Interviewer: Which two sequences are we starting from?

Designer: The target is a bacterial UvrC, excinuclease ABC subunit C, possibly just one domain of it. UvrC helps cut damaged DNA out of the chromosome.
Target: MQYVYILQSLKFPEKYYIGCTHDVEARLKRHNDEPNSSGSRHTANYGPWKIVNVFGFEDADKAFAFERYLKTGSGRAFCKRHF
The binder is a nanobody, numbered straight along the chain as shown.
Starting design: EVQLVESGGGLVQAGGSLRLSCVASGITISTNALAWYRQPPGNERDWVATIDKSNTYYADSVKGRFTVSRDNAKNTLYLQMNSLEPEDTATYYCWDFDNKIWGQGTLVTVSS

Here is the predicted structure of the unmutated complex.
């Protein structure tokens, strides 16, 4: 199972992060406990984070496609409307 | 009308305690993610504490001294502040992540 997840910054409630992983709880713990090792300056600068939503996919290629979609302008509009 | 109203602020000496309340009206907050933020005079708003359905989260500067909680029967978010320090002086705001609304703030002044 591959997951697309949406995080919201606790410090800056208007800041969001979208990622993809097979283990959301482990990835969130890494973002919050090891922000400089998370691979993104955005996640390091705006931590700590909380989960807003998680989308599960049996097909990993569909998960990756959905992650890319959420990072587009129309995907951001979808997120703003629903989350 | 939907609103969050903070109360319980005031003047307290260093080492003292206060409990802040945030009462919600026009919405039910029982399962919402809710937070306290504070804005020191002349400075940016800082995060203090968050409570959601399963977890509580605290800024490092308040860990062990502050406790966030809620009372669903009273539709109220609380912040218990112990061992207050002058740097805790700020206007304290509550925030509802689900409804994306702020309260009006309550001033806490901690004197040395």
């Amino acid at each position: 199972m591959q997951y697309v997840y949406i995080l919201q910054s606790l410090k800056f409630p208007e800041k969001y992060y979208i990622g993809c992983t097979h283990d959301v709880e482990a990835r969130l713990k890494r973002h919050n406990d090891e922000p400089n090792s998370s691979g993104s300056r955005h996640t390091a600068n705006y931590g700590p984070w909380k989960i807003v939503n998680v989308f599960g996919f049996e097909d990993a290629d569909k998960a990756f496609a959905f992650e890319r979609y959420l990072k587009t302008g129309s995907g951001r509009a979808f997120c703003k409307r629903h989350f | 009308e939907v609103q969050l109203v903070e109360s319980g602020g005031g003047l307290v000496q260093a080492g003292g305690s206060l409990r802040l309340s945030c009462v919600a009206s026009g919405i039910t907050i029982s399962t919402n993610a809710l937070a306290w933020y504070r804005q020191p005079p002349g400075n940016e708003r800082d995060w203090v504490a968050t409570i959601d359905k399963s977890n509580t989260y605290y800024a490092d500067s308040v860990k062990g001294r502050f406790t966030v909680s809620r009372d669903n029967a009273k539709n109220t978010l609380y912040l218990q502040m112990n061992s207050l320090e002058p740097e805790d002086t700020a206007t304290y705001y509550c925030w509802d992540f689900d409804n994306k609304i702020w309260g009006q703030g309550t001033l806490v002044t901690v004197s040395s």

Interviewer: Where does the nanobody sit, and how solid is that knowledge?

Designer: Nothing here has been measured: the structures and every effect on binding are computed. In the starting model, the nanobody covers a target loop around Leu10, Lys11 and Pro13, plus the neighbouring stretch from Pro48 to Lys50. From the binder's framework, Tyr37 hydrogen-bonds to the backbone of Leu10 and rests on Pro13, while Trp47 covers Leu10, Lys11 and Pro48. In CDR2, Thr50 and Tyr57 both lie against Leu10. In CDR3, Trp95 meets Pro13, Phe97 reaches Gln8, Pro13 and Lys50, and Lys100 hydrogen-bonds to the backbone of Phe83.

Interviewer: The first step is Ala33Glu, in CDR1. What does the alanine do?

Designer: It makes only slight contact with the target's Lys50. With glutamate there, the design is far less likely to bind, by the model, so the working design stays as it is. No reliable placement emerges, so there are no new contacts to read. Opposite charges might suggest attraction to Lys50, but the likelier story is that a larger, charged side chain doesn't suit this tight spot.

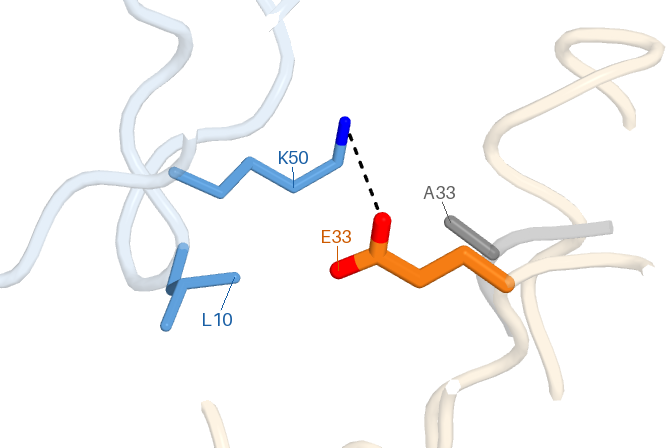
Close-up of Ala33Glu, with the old side chain in gray, the new one in orange and the target's Leu10 and Lys50 in blue. The close-ups each come from a single predicted structure, whose polar contacts are dashed; the description keeps to bonds found in a majority of the models.

Interviewer: Next, two CDR2 changes together: Asp52Tyr/Asn55Arg. What are the old residues touching?

Designer: Asp52 just reaches Lys50, and Asn55 has no steady contact. The pair is more likely to bind, by the model, and becomes the working design. Tyr52 now lies on Leu10 and Lys50 and hydrogen-bonds to the backbone of Ile51. Arg55 forms a salt bridge with the target's Asp33, though it also sits near Lys29, a like charge. Both new side chains plausibly help, but this step can't divide the credit.

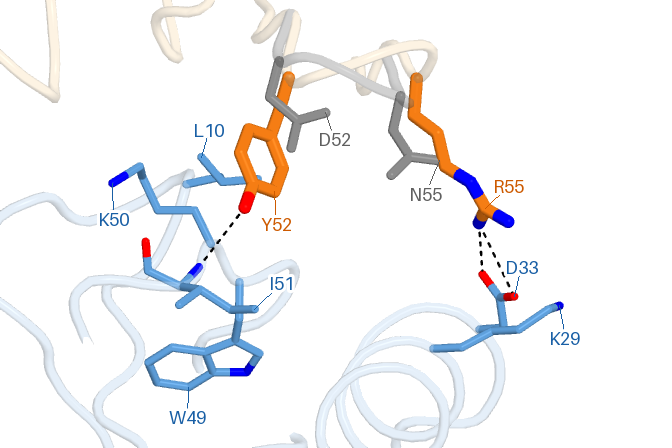
Close-up of Asp52Tyr/Asn55Arg, with the target's Leu10, Lys29, Asp33, Trp49, Lys50 and Ile51.

Interviewer: Asp98Glu, in CDR3, keeps the charge and lengthens the side chain. What does the aspartate touch?

Designer: Lys50 again, and only lightly. By the model, the change leaves binding about as likely as before, and the working design is kept. Glu98 does form a salt bridge with Lys50, so the contacts alone would have suggested a gain. Perhaps the aspartate's negative charge already does much the same job from slightly farther away.

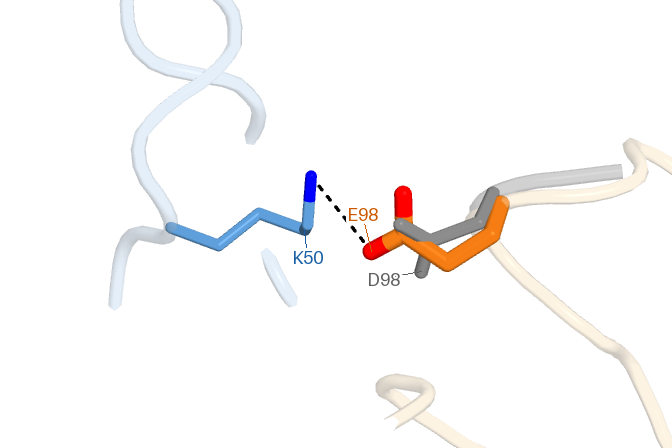
Close-up of Asp98Glu, with the target's Lys50.

Interviewer: Then Tyr57Trp, in CDR2, one aromatic for another. What is the tyrosine's role?

Designer: It lies against Leu10 and Pro48. With tryptophan, the design is more likely to bind, by the model, and this version is carried forward. Trp57 covers the same two residues, while hydrogen bonds from Trp47 and Tyr52 drop out of the model and Arg55 is no longer close to Lys29. The contact list doesn't really explain the gain; a broader aromatic surface over a greasy patch is a reasonable guess.

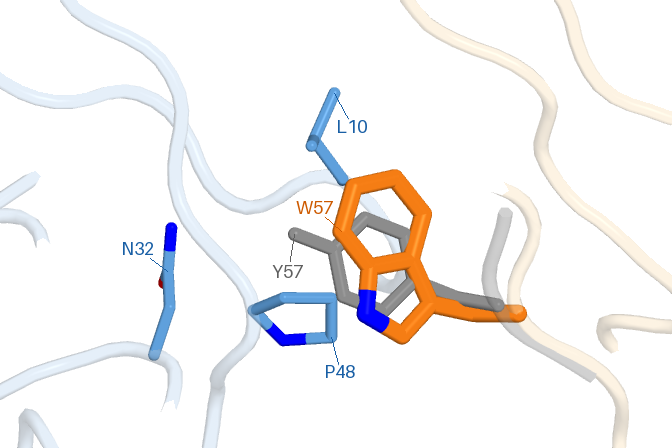
Close-up of Tyr57Trp, with the target's Leu10, Asn32 and Pro48.

Interviewer: Phe97Tyr, in CDR3, adds a single hydroxyl. What does the phenylalanine hold?

Designer: Leu10 and Pro13. The tyrosine version is far less likely to bind, by the model, and is dropped. Tyr97 keeps both contacts, adds Lys50, and hydrogen-bonds to the backbone of Leu10. Elsewhere, though, Tyr37 and Trp95 lose Pro13, and Trp57 trades Leu10 for Asn32. Fitting a polar group into this greasy spot probably disturbs the packing around it.

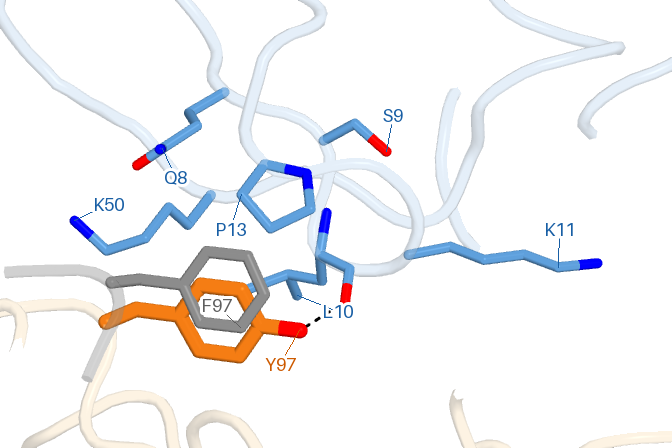
Close-up of Phe97Tyr, with the target's Gln8, Ser9, Leu10, Lys11, Pro13 and Lys50.

Interviewer: Now another pair, Ala33Gly/Tyr52Pro. What is at stake?

Designer: Ala33 now rests on Lys50, and Tyr52 covers Leu10 and Lys50. With both replaced, the design is far less likely to bind, by the model, and the working design stands. No trustworthy placement remains for either new residue. Proline can't supply tyrosine's aromatic ring or its hydroxyl, which may be much of the loss, but the glycine arrives with it and the two can't be separated.

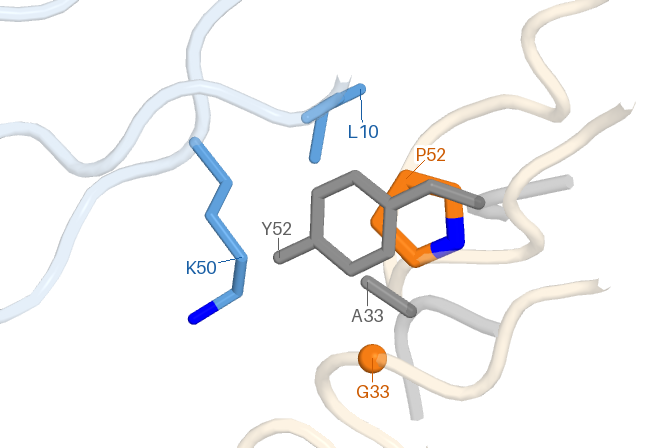
Close-up of Ala33Gly/Tyr52Pro, with the target's Leu10 and Lys50.

Interviewer: Back to position 57 with Trp57Met. Does the tryptophan still sit where it did?

Designer: Yes, over Leu10 and Pro48. Methionine makes binding far less likely, by the model, so tryptophan stays. Met57 still touches both residues, yet the salt bridge between Arg55 and the target's Asp33 disappears. A slim, flexible chain probably covers this patch less well than a broad ring, even when it meets the same neighbours.

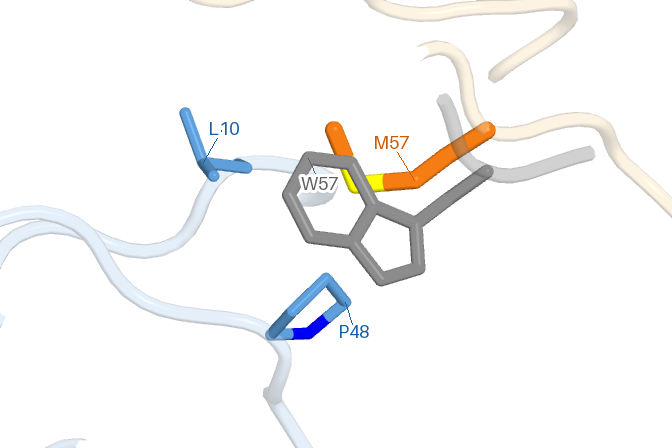
Close-up of Trp57Met, with the target's Leu10 and Pro48.

Interviewer: Thr50Phe/Trp57Ala moves bulk from one CDR2 position to another. What do the originals contribute?

Designer: Thr50 lies on Leu10 and hydrogen-bonds to its backbone; Trp57 covers Leu10 and Pro48. The swap is far less likely to bind, by the model, and isn't kept. Neither new residue can be placed with confidence. Alanine strips away the large ring at 57, and phenylalanine has no hydroxyl to replace threonine's. Either could hurt, and nothing here says which matters more.

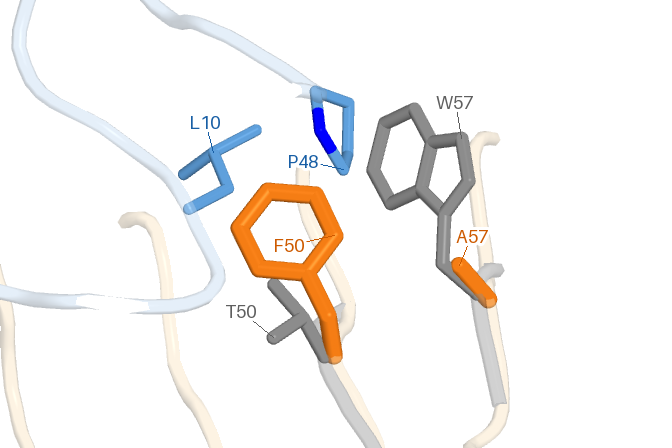
Close-up of Thr50Phe/Trp57Ala, with the target's Leu10 and Pro48.

Interviewer: Phe97Leu stays greasy but loses the ring. What does Phe97 touch at this point?

Designer: Leu10 and Pro13, as before. Leucine is far less likely to bind, by the model, and the working design is unchanged. Leu97 meets Gln8 and Leu10 but leaves Pro13, and Lys100 loses its hydrogen bond to the backbone of Phe83. Being greasy seems not to be enough here; the flat ring probably matters too.

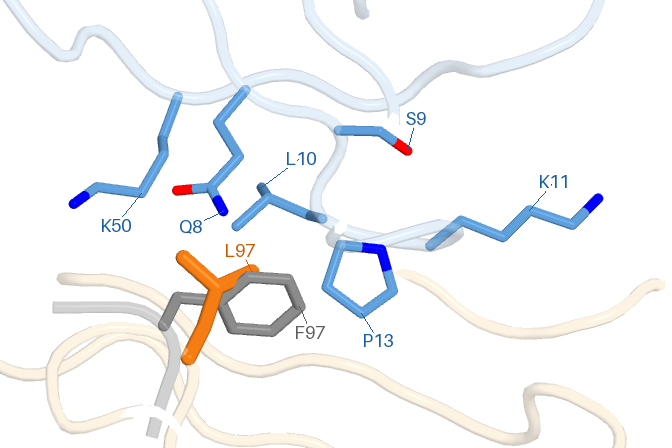
Close-up of Phe97Leu, with the target's Gln8, Ser9, Leu10, Lys11, Pro13 and Lys50.

Interviewer: Thr50Arg puts a long, charged chain in the middle of CDR2. What does it replace?

Designer: The threonine that lies on Leu10 and hydrogen-bonds to its backbone. Arginine leaves the design far less likely to bind, by the model, and is set aside. Arg50 keeps both of those interactions, but the whole nanobody shifts. Tyr37 loses its hydrogen bond to the backbone of Lys11 and its contact with Pro13, and Trp47 comes off Lys11. The arginine is probably too bulky for this position.

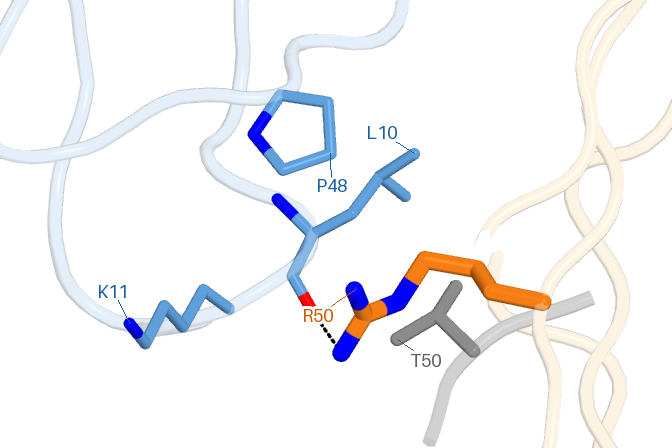
Close-up of Thr50Arg, with the target's Leu10, Lys11 and Pro48.

Interviewer: Thr50Ser goes the other way and removes a methyl group. Is the threonine's role the same?

Designer: It is: contact with Leu10 and a hydrogen bond to its backbone. Serine makes the design more likely to bind, by the model, and becomes part of the working design. Ser50 keeps both interactions. Trp47 and Tyr52 regain hydrogen bonds to the backbones of Leu10 and Ile51, and Phe97 now reaches Lys50. A smaller side chain that keeps its hydroxyl may let its neighbours settle closer.

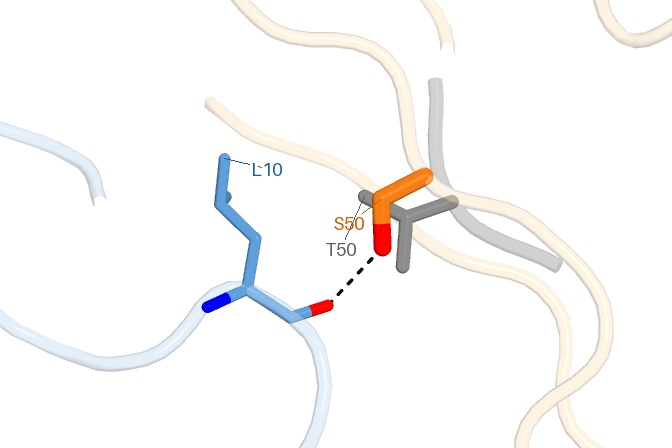
Close-up of Thr50Ser, with the target's Leu10.

Interviewer: Ser54Gly, at the tip of CDR2. Does the serine touch anything?

Designer: Nothing steadily. Binding is about equally likely either way, by the model, so the serine stays. Gly54 has no steady contact either, which fits a position that faces away from the target.

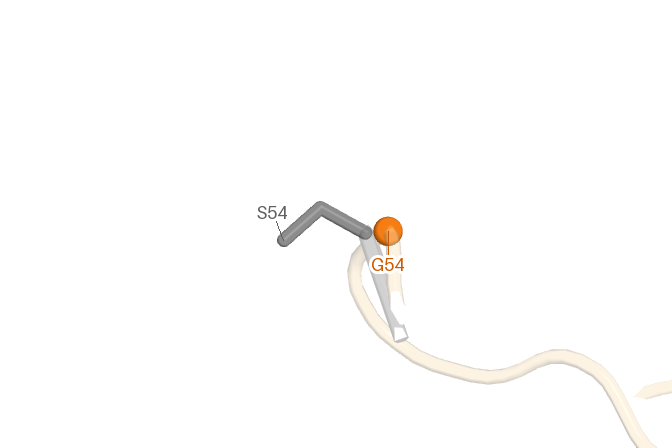
Close-up of Ser54Gly, where no target residue is near enough to be drawn.

Interviewer: Arg55Tyr replaces a charge with a ring. What would be given up?

Designer: The salt bridge to the target's Asp33. The tyrosine version is less likely to bind, by the model, though the drop is not among the largest, and arginine is retained. Tyr55 finds no steady partner. Losing a positive charge opposite an acidic residue is the simplest explanation.

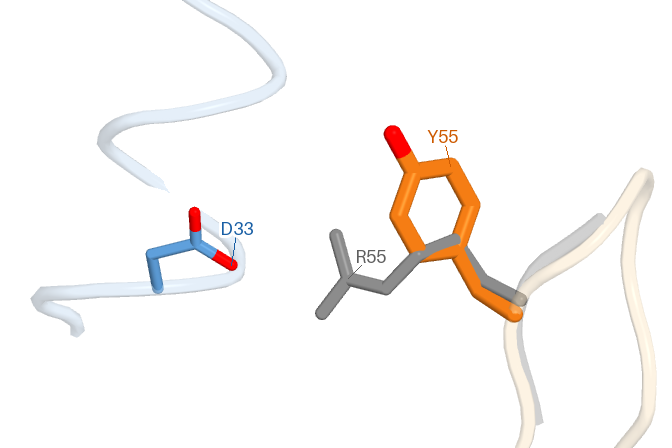
Close-up of Arg55Tyr, with the target's Asp33.

Interviewer: Asn32Asp, in CDR1, adds a negative charge. Is anything nearby?

Designer: Asn32 of the binder has no steady contact. By the model, the change makes no real difference, and the working design is kept. Asp32 touches nothing steadily either, so the new charge has no close partner to help or harm.

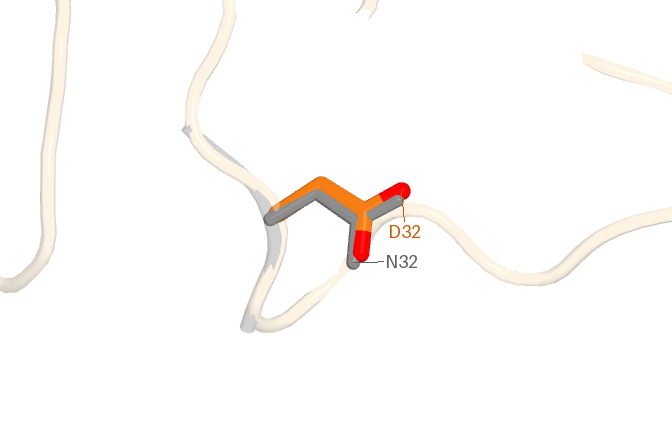
Close-up of Asn32Asp in the binder, where no target residue is near enough to be drawn.

Interviewer: Trp57Met/Phe97Glu changes two contact residues at once. What do they hold now?

Designer: Trp57 covers Leu10 and Pro48; Phe97 covers Leu10, Pro13 and Lys50. The double change is far less likely to bind, by the model, and goes no further. Neither new residue has a dependable placement. Trp57Met is already costly alone, in a slightly earlier design, so the glutamate's share can't be isolated, though a charge on greasy Leu10 and Pro13 is unlikely to help.

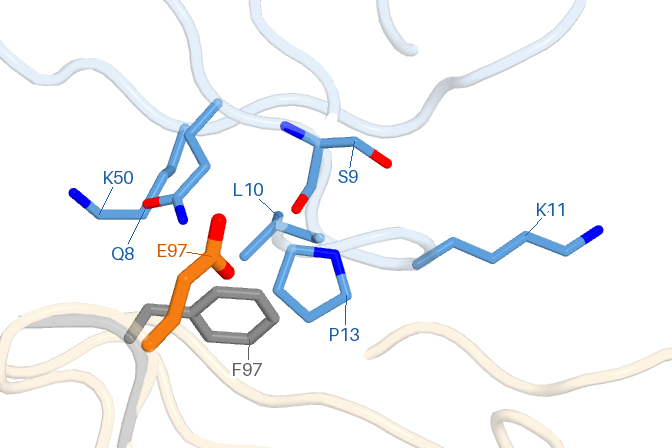
Close-up of Phe97Glu from the double change, with the target's Gln8, Ser9, Leu10, Lys11, Pro13 and Lys50.

Interviewer: And Asn32Asp/Ser54Gly, combining two changes already seen singly?

Designer: Neither original residue has a steady contact. Together the changes leave binding about as likely as before, by the model, and the working design holds. The new residues touch nothing steadily, matching what each does alone.

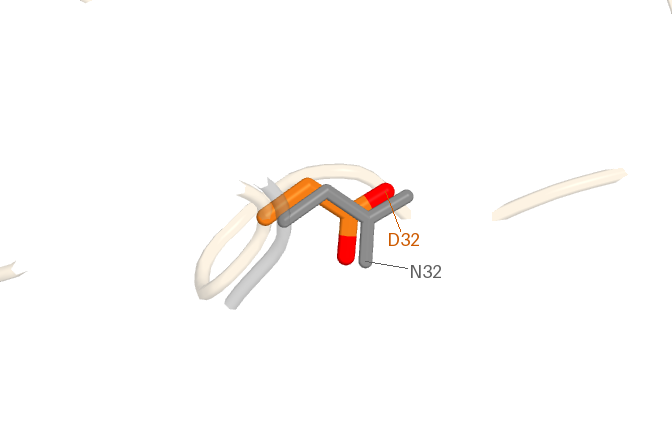
Close-up of Asn32Asp from the double change, where no target residue is near enough to be drawn.

Interviewer: So which design stands at the end?

Designer: The one carrying Thr50Ser, Asp52Tyr, Asn55Arg and Tyr57Trp. It is far more likely to bind than the starting design, by the model.
Final design: EVQLVESGGGLVQAGGSLRLSCVASGITISTNALAWYRQPPGNERDWVASIYKSRTWYADSVKGRFTVSRDNAKNTLYLQMNSLEPEDTATYYCWDFDNKIWGQGTLVTVSS

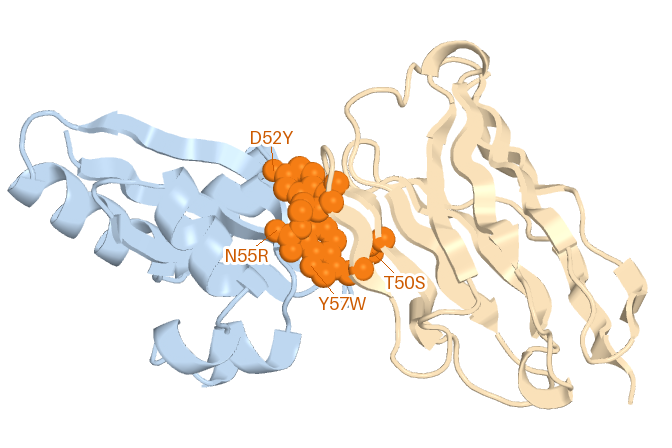
The whole final complex, with the target in pale blue, the binder in pale orange and the side chains that differ from the start as orange spheres.

Interviewer: What does this target want from a binder?

Designer: The predictions favor broad aromatic cover over Leu10, Pro13 and Pro48. Position 57 prefers tryptophan to tyrosine, and methionine does badly. Position 97 wants phenylalanine: tyrosine and leucine both fail. Position 50 suits a small side chain with a hydroxyl, serine over threonine, while arginine is too much. Position 55 favors arginine, facing Asp33, over tyrosine. Tyrosine at 52 looks useful beside Leu10 and Lys50, but it was only ever changed alongside another residue. At 33, alanine is best left alone; glutamate fails there, and glycine was tried only with Tyr52Pro.

Interviewer: And the rest?

Designer: Tyr37, Trp47, Lys53, Trp95 and Lys100 also make contacts in the final model, Lys53 through a salt bridge with the target's Glu25, but none was varied, so their importance is assumed. Positions 32 and 54 tolerate the changes tried and offer little to gain. The main things to avoid are bulk at 50 and a polar group or a lost ring at 97. Contact counting alone is also a poor guide: Asp98Glu gains a salt bridge without a predicted benefit, and Phe97Tyr gains a hydrogen bond yet fares much worse.